Shaping a nanobody against an ABC transporter subunit

An aspartate on a short helix stands out at this site, with a second aspartate just before it and a phenylalanine on the adjoining strand. The target is the ATP-binding protein of a maltodextrin ABC transporter from Mycoplasmatota, possibly just one domain of it.

Here is the target: MKLGDKIILINEGRIIQHSSPQELYEKPLNLFAAKFIGYPEINLIKQDQNYSYYIRHNKIKIDEKSLKPNAIVVNKKHLGENINYTLEFNNFKINLLSKNNYEISSKLHISFDDKDILKYNQKGELVS

And here is our starting nanobody, numbered sequentially along the chain: QVQLVETGGGLVQAGGSLRLSCAASGRTISDYHMAWFRQAPGTEREFVALILRVGITFYADSVKGRFVISRDNDKNMAYLQMNSLKSEDTAIYYCGAASRRFSGGPDDPSEILYWGQGTQVTVSS

This is the structural model for those sequences.
């Protein structure tokens, strides 16, 4: 439960977002806010000429039993009960936390719902 | 129920271009990922391209850089622009509407909820 209600994020002398920690995490209005808030850092999963597409680590589902792997474990770091995995996915490196133990070089299948994707324009402004 | 009808198939010379259209009816495609698959004789349907509701695209390696999938939710249409066509692109092309969850790579045809009837593309030398 949140005890402090509002956070002001300032970058280069300008207020970029003034909202609750939950709003800041779930709907960061610019890319600086998105990258600053949360651990592991928000993951870039696709980029085209006009947009970049990001997803929070907790919105990524791992399917260990899939016969169609799309990601490879390239690093892991123990953080007490959780392990911070670095996966290579479509030439992007992404980080997520899991309690399950995977070996380096293991192949995994990951998926996500596109409603969870945060889309930013070239100016770093949230589009959807 | 979503009904899908492909058009734009035909005979084209190698190196040429063709644009397939997929007209949807019954429901708006805005709630679905749209995909193209293809099937050559004696093979299983293979993934070609996927476009998510939010416009993110994925392609099979064999078509990457040559094909462009797009969608127009207002017209309830999906498209596949096929450039630099090769003889191995000869197949029946199927439009599909998929569930909301995706994996960022080739989709399993079992995740397609609605299929079109297919349109033949034949690439000649």
């Amino acid at each position: 439960m949140k005890l402090g209600d509002k956070i002001i994020l300032i970058n280069e002398g300008r207020i970029i977002q003034h909202s609750s920690p939950q709003e800041l995490y779930e709907k960061p209005l610019n890319l600086f806010a998105a990258k600053f808030i949360g651990y592991p850092e928000i993951n870039l999963i696709k980029q085209d000429q006009n947009y970049s597409y990001y997803i929070r680590h907790n919105k990524i589902k791992i399917d260990e039993k899939s016969l169609k792997p799309n990601a490879i474990v390239v690093n892991k770091k123990h953080l007490g009960e959780n392990i911070n995995y670095t996966l290579e996915f479509n030439n992007f490196k992404i980080n997520l936390l899991s309690k399950n133990n995977y070996e380096i070089s293991s192949k995994l299948h990951i998926s996500f719902d596109d409603k969870d994707i945060l889309k930013y324009n070239q100016k770093g402004e949230l589009v959807s | 129920q979503v009904q899908l009808v492909e058009t734009g198939g035909g005979l084209v010379q190698a190196g040429g271009s063709l644009r397939l259209s997929c007209a949807a009816s019954g429901r708006t495609i805005s709630d679905y990922h749209m995909a193209w698959f293809r099937q050559a004789p004696g093979t299983e349907r293979e993934f070609v391209a996927l476009i998510l509701r939010v416009g993110i695209t994925f392609y099979a390696d064999s078509v990457k850089g040559r094909f462009v999938i797009s969608r127009d939710n207002d017209k309830n249409m999906a498209y596949l622009q096929m450039n630099s066509l090769k003889s191995e692109d000869t197949a029946i092309y199927y439009c599909g509407a998929a569930s909301r969850r995706f994996s960022g790579g080739p989709d399993d045809p079992s995740e397609i909820l609605y299929w079109g009837q297919g349109t033949q593309v034949t690439v000649s030398s």

All structures and binding changes here are computational predictions, not observations.

That aspartate is the target's D114, and its neighbours are D113 and F112. The nanobody's CDR2 loop meets both acids, while CDR3 runs alongside F112. Substitutions are always in the nanobody, and the partners they touch belong to the target. Each variant is built on and compared with the baseline, the best design so far.

We begin with D107I, at a CDR3 aspartate with no lasting target contact. The modelled interaction gets stronger, and this becomes the baseline. The isoleucine has no steady partner either, so contacts don't explain the gain.

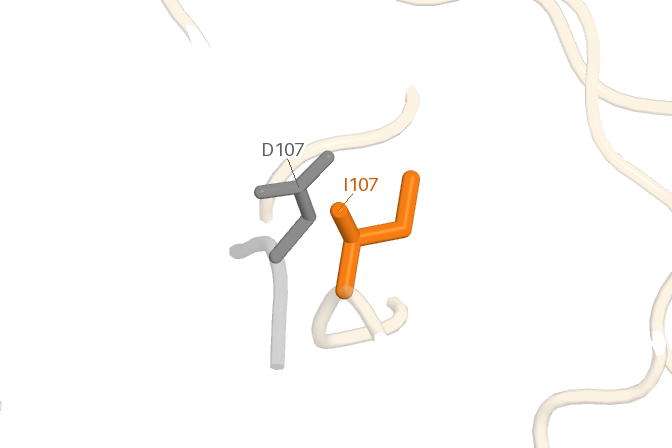
D107I, with no target residue near enough to draw; close-ups show old side chains gray, new ones orange and target residues blue. These views use one predicted model apiece and draw its polar contacts as dashes; some don't hold up in repeat predictions, and the text doesn't count them.

Next comes F58I+F102Y+G104R. F58 rests against K46, F102 pairs its backbone with F112 and lies against F112, D114 and I117, and the backbone of G104 hydrogen-bonds to N90. The predicted loss is large, and no reliable binding arrangement emerges. Arginine may crowd the glycine's space, but we cannot separate the three effects.

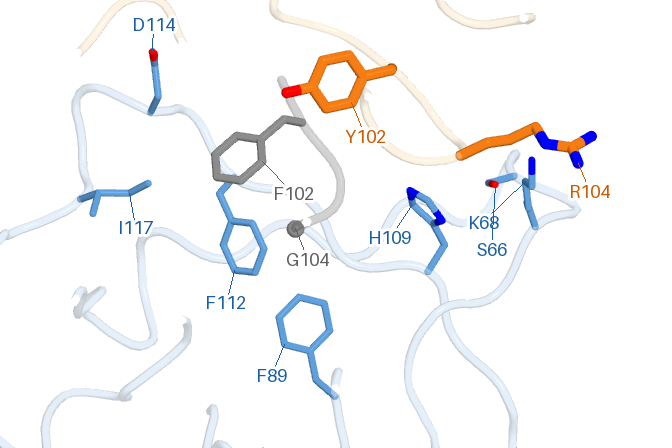
F102Y and G104R overlaid on the baseline pose, near F112, D114 and I117.

In V54K+R101K, the valine touches D114 and K115, with a backbone hydrogen bond to D114. The arginine lies against K61, S111 and F112 and hydrogen-bonds to S111. The variant ranks far worse and cannot be placed with confidence. Lysine keeps the charge at 101 but perhaps not the bonding geometry, though either substitution could be responsible.

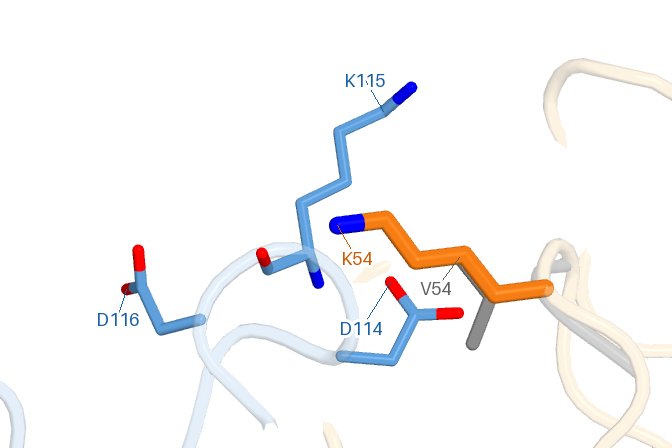
V54K overlaid on the baseline pose, beside D114, K115 and D116.

Now take R53N+I56L. R53 forms salt bridges with D113 and D114, and I56 nestles against K46, Y53 and I117. The modelled interaction gets weaker, leaving the pose uncertain. Short, neutral asparagine cannot form salt bridges, a plausible cause, although leucine also alters the fit at 56.

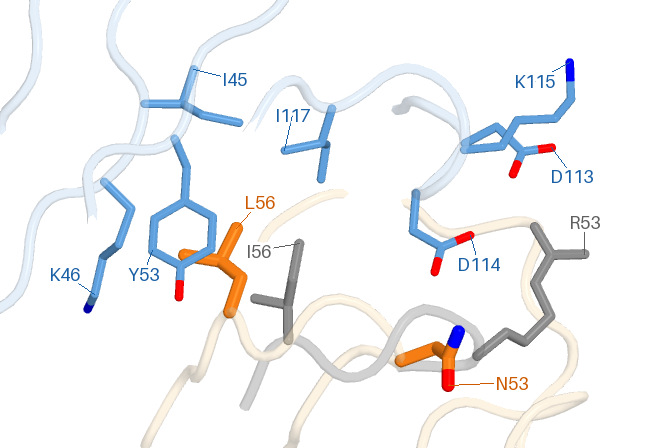
R53N and I56L, with D113, D114, K46, Y53 and I117.

V54Y+F102I changes the valine over D114 and K115 along with the ring against F112. We get a large predicted loss and no dependable pose. Tyrosine may fit poorly, or isoleucine may cover too little surface.

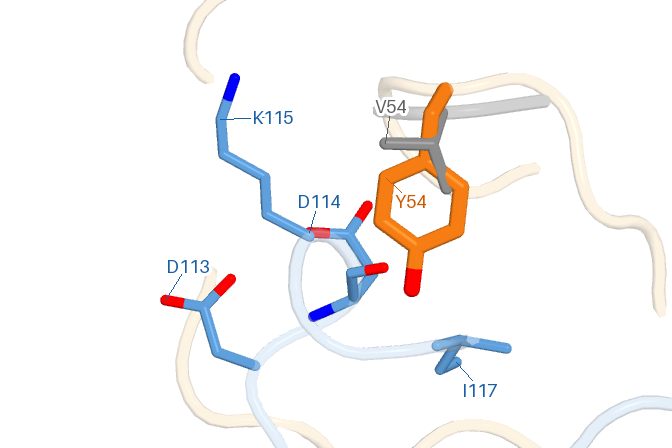
V54Y overlaid on the baseline pose, near D114, K115 and I117.

F58L+F102V replaces the rings lying against K46 and F112 with aliphatic side chains. It ranks far worse, and its placement is unresolved. Both positions stay hydrophobic, which suggests that size or flatness matters at one of them at least.

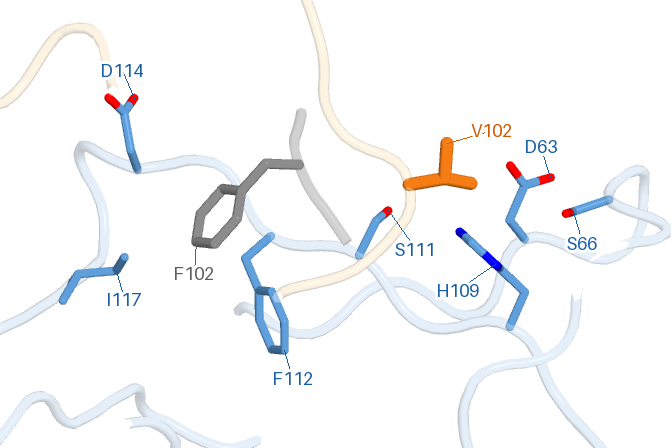
F102V overlaid on the baseline pose, near F112, D114 and I117.

V54T puts a hydroxyl on the residue touching D114 and K115 while keeping its shape. The result is a predicted loss. Threonine adds a hydrogen bond to D114, and the nanobody's R100 gains a salt bridge with D113, but the K115 contact goes. The new polar bonds may not repay the cost of shedding water and losing that packing.

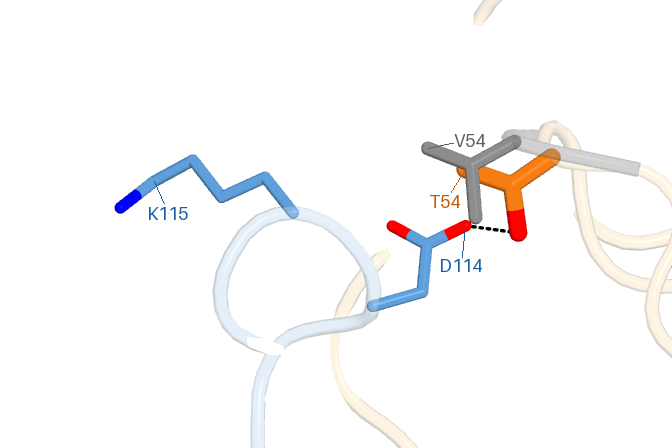
V54T beside D114 and K115.

V54T+R101Q+S103I combines that threonine with substitutions in CDR3, where R101 bonds to S111 and touches K61 and F112, and S103 bonds to N70 and H109. The modelled interaction gets stronger, and we carry all three forward.

The pose shifts. Q101 hydrogen-bonds to D113, I103 takes over the backbone pairing with F112, and the backbone of T54 bonds to K119 as well as D114. F102 picks up K61, S111 and D113, while the nanobody's H33 loses its contact with D114, and T57 and F58 lose their hold on K46. Since V54T alone was unfavorable, the CDR3 pair probably drives the gain, perhaps by sliding the loop into a better register along the target's strand.

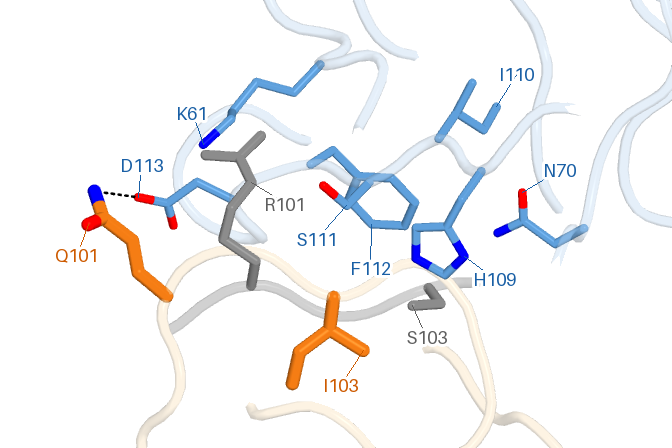
R101Q and S103I, with K61, N70, S111, F112 and D113.

R53K keeps a positive charge on the residue bridging D113 and D114. It ranks worse. The lysine only grazes D114, and both salt bridges vanish. Arginine's longer reach and broad guanidinium group probably let it engage two acids in a way that lysine's single amine cannot.

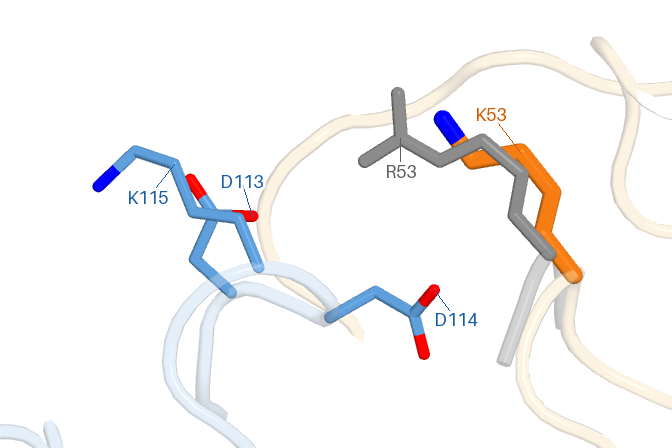
R53K beside D113, D114 and K115.

S99P+Q101R+I103S puts proline at a position with no steady contact and restores the original residues where Q101 bonds to D113 and I103 pairs with F112. The modelled interaction gets much weaker, with no credible pose. The reversions may undo the new register, and proline may further constrain the loop.

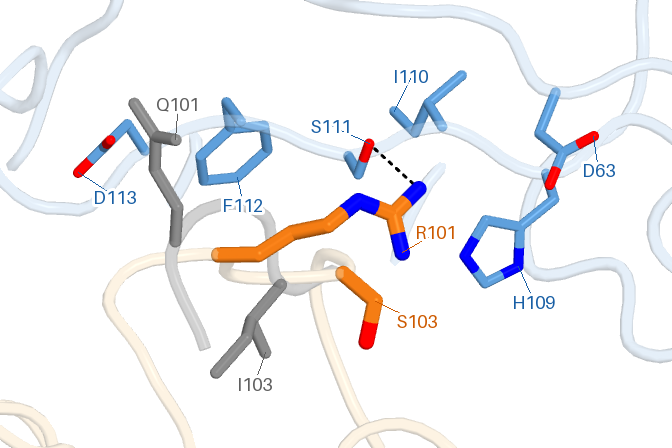
Q101R and I103S, near S111, F112 and D113.

Consider L52A+I56L+F102I. L52 lies against F112 and D114, I56 against Y53, F112 and I117, and F102 against K61 and S111 through D113. The predicted loss is large, and the complex is poorly defined. All three touch F112, so trimming and reshaping them together probably loosens the packing around that ring.

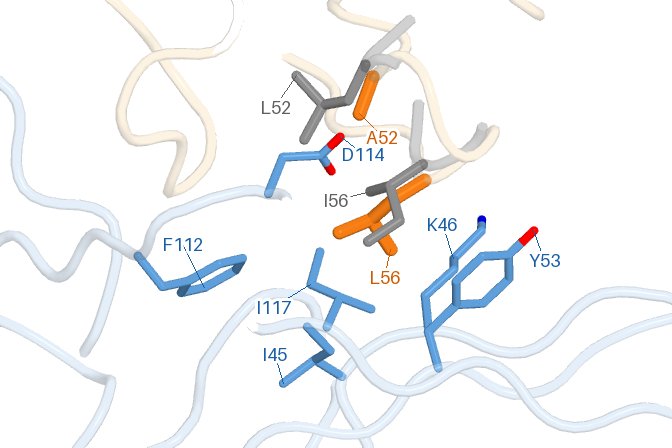
L52A and I56L, with Y53, F112, D114 and I117.

R53I+F58L+I103L alters the arginine on the two acids, the ring now resting on F89, and the residue paired with F112. This ranks far worse, without a trustworthy pose. Losing the salt bridges is a likely contributor, given R53K, but the other substitutions may share the cost.

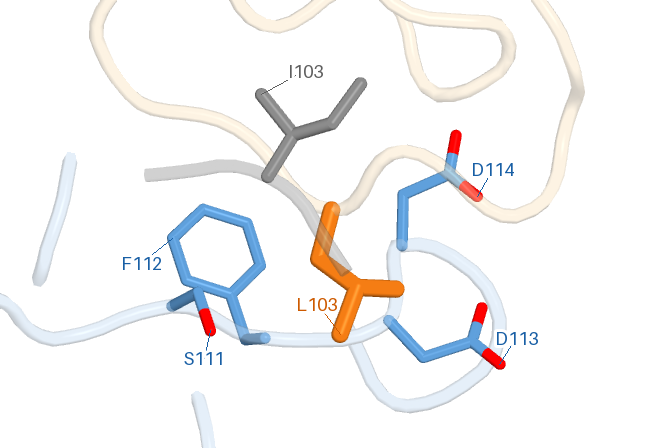
I103L overlaid on the baseline pose, near F112, D113 and D114.

F102W enlarges the ring that touches K61, S111, F112 and D113. Predicted binding is essentially unchanged, so the baseline stays. Tryptophan keeps those partners, and F58 gains contact with F112. However, R53 loses its bridge to D113, L52 its packing on D114, and T54 its backbone bond to D114. The larger ring seems to fit at some cost to CDR2.

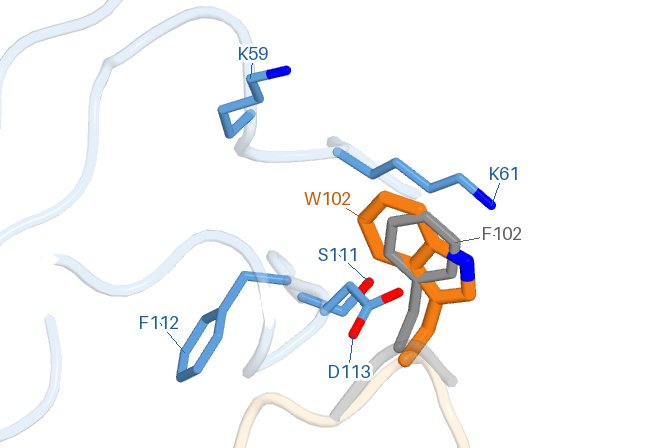
F102W among K61, S111, F112 and D113.

With L52K+F102L+G104N we change two hydrophobic residues touching F112, plus the glycine whose backbone now bonds to N70. The modelled interaction weakens sharply, and no convincing pose is found. A charge against F112, a missing ring or a less flexible turn could each contribute.

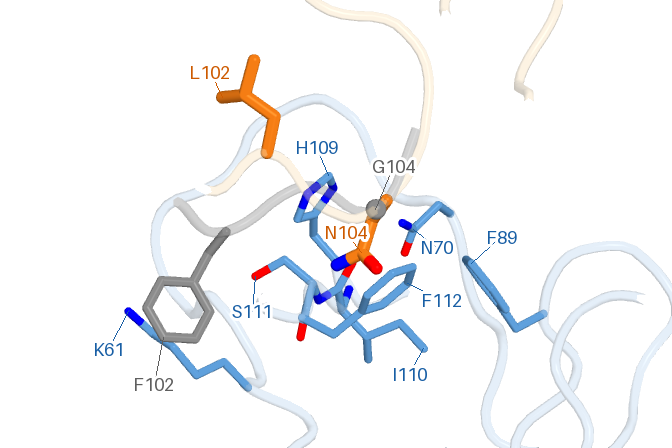
F102L and G104N overlaid on the baseline pose, near K61, N70 and F112.

F102H+G104Y revisits the ring between K61 and F112 and the glycine by N70. We see a large predicted loss, with the placement in doubt. Histidine is smaller and more polar than phenylalanine, and tyrosine may not fit where there was no side chain; neither effect is isolated.

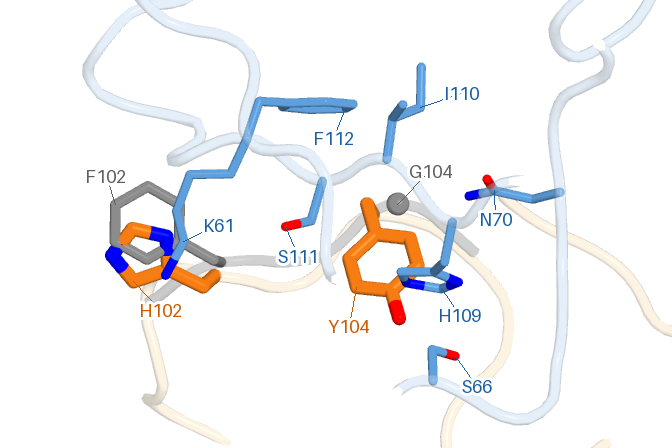
F102H and G104Y overlaid on the baseline pose, near K61, N70 and F112.

F58I on its own replaces the ring resting on F89. It ranks far worse and yields no reliable pose. Here we can assign the loss to one substitution. A branched side chain probably cannot reproduce the broad contact between two aromatic rings, and it may also support CDR2 less well.

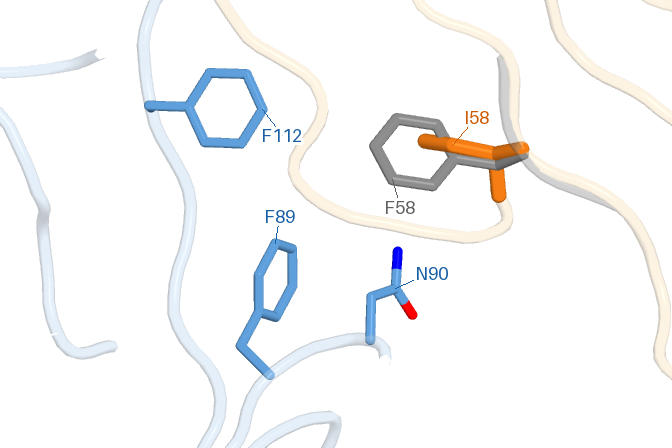
F58I overlaid on the baseline pose, near F89, N90 and F112.

T54R+T57E charges two CDR2 positions. T54 touches D114 and bonds through its backbone to D114 and K119, while T57 only brushes K46. The modelled interaction gets stronger, and both substitutions join the baseline.

R54 hydrogen-bonds to the backbones of D114, I117 and S128 and to the S128 side chain, and lies against K115. E57 forms a salt bridge with K46 and a backbone bond to N90. F58 adds contact with N90, while F102 lets go of S111. Arginine's many hydrogen-bond donors suit backbone carbonyls, and glutamate complements lysine, so both plausibly help, though neither is tested alone.

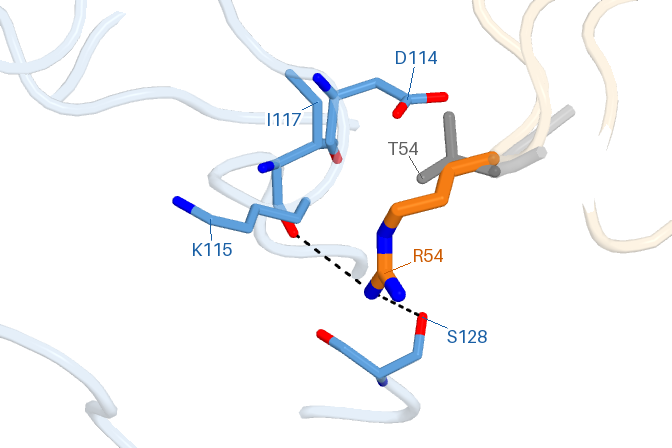
T54R with D114, K115, I117 and S128.

That is the best design overall. It carries V54R+T57E+R101Q+S103I+D107I relative to the start, ranks far better in predicted binding, and has a confidently modelled interface.

Its sequence is: QVQLVETGGGLVQAGGSLRLSCAASGRTISDYHMAWFRQAPGTEREFVALILRRGIEFYADSVKGRFVISRDNDKNMAYLQMNSLKSEDTAIYYCGAASRQFIGGPIDPSEILYWGQGTQVTVSS

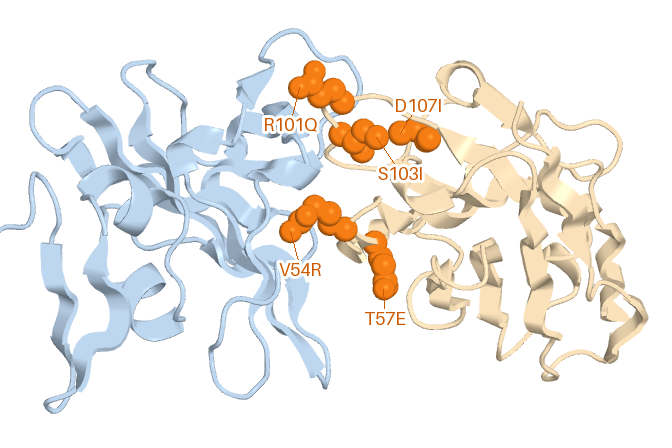
The final complex, target pale blue and nanobody pale orange, with side chains that differ from the start as orange spheres.

So what does this target want? The predictions favor arginine at nanobody position 53 to span the target's D113 and D114, and an aromatic ring at 58 against F89. They favor arginine at 54, reaching the backbone beyond D114, together with glutamate at 57 facing K46. Hydrophobic L52, I56 and F102 surround the target's F112, with tryptophan tolerated at 102 but no better. In CDR3, the preferred combination has glutamine at 101 bonding to D113 and isoleucine at 103 pairing its backbone with F112. Isoleucine at 107 helps without a steady contact.

The clearest things to avoid are lysine at 53 and isoleucine at 58. Smaller side chains at 52 or 102, and any replacement of G104, also look risky, though they appear only in combinations. Above all, the predictions favor the right reach and shape at each position, since matching charge or hydrophobicity alone is not enough.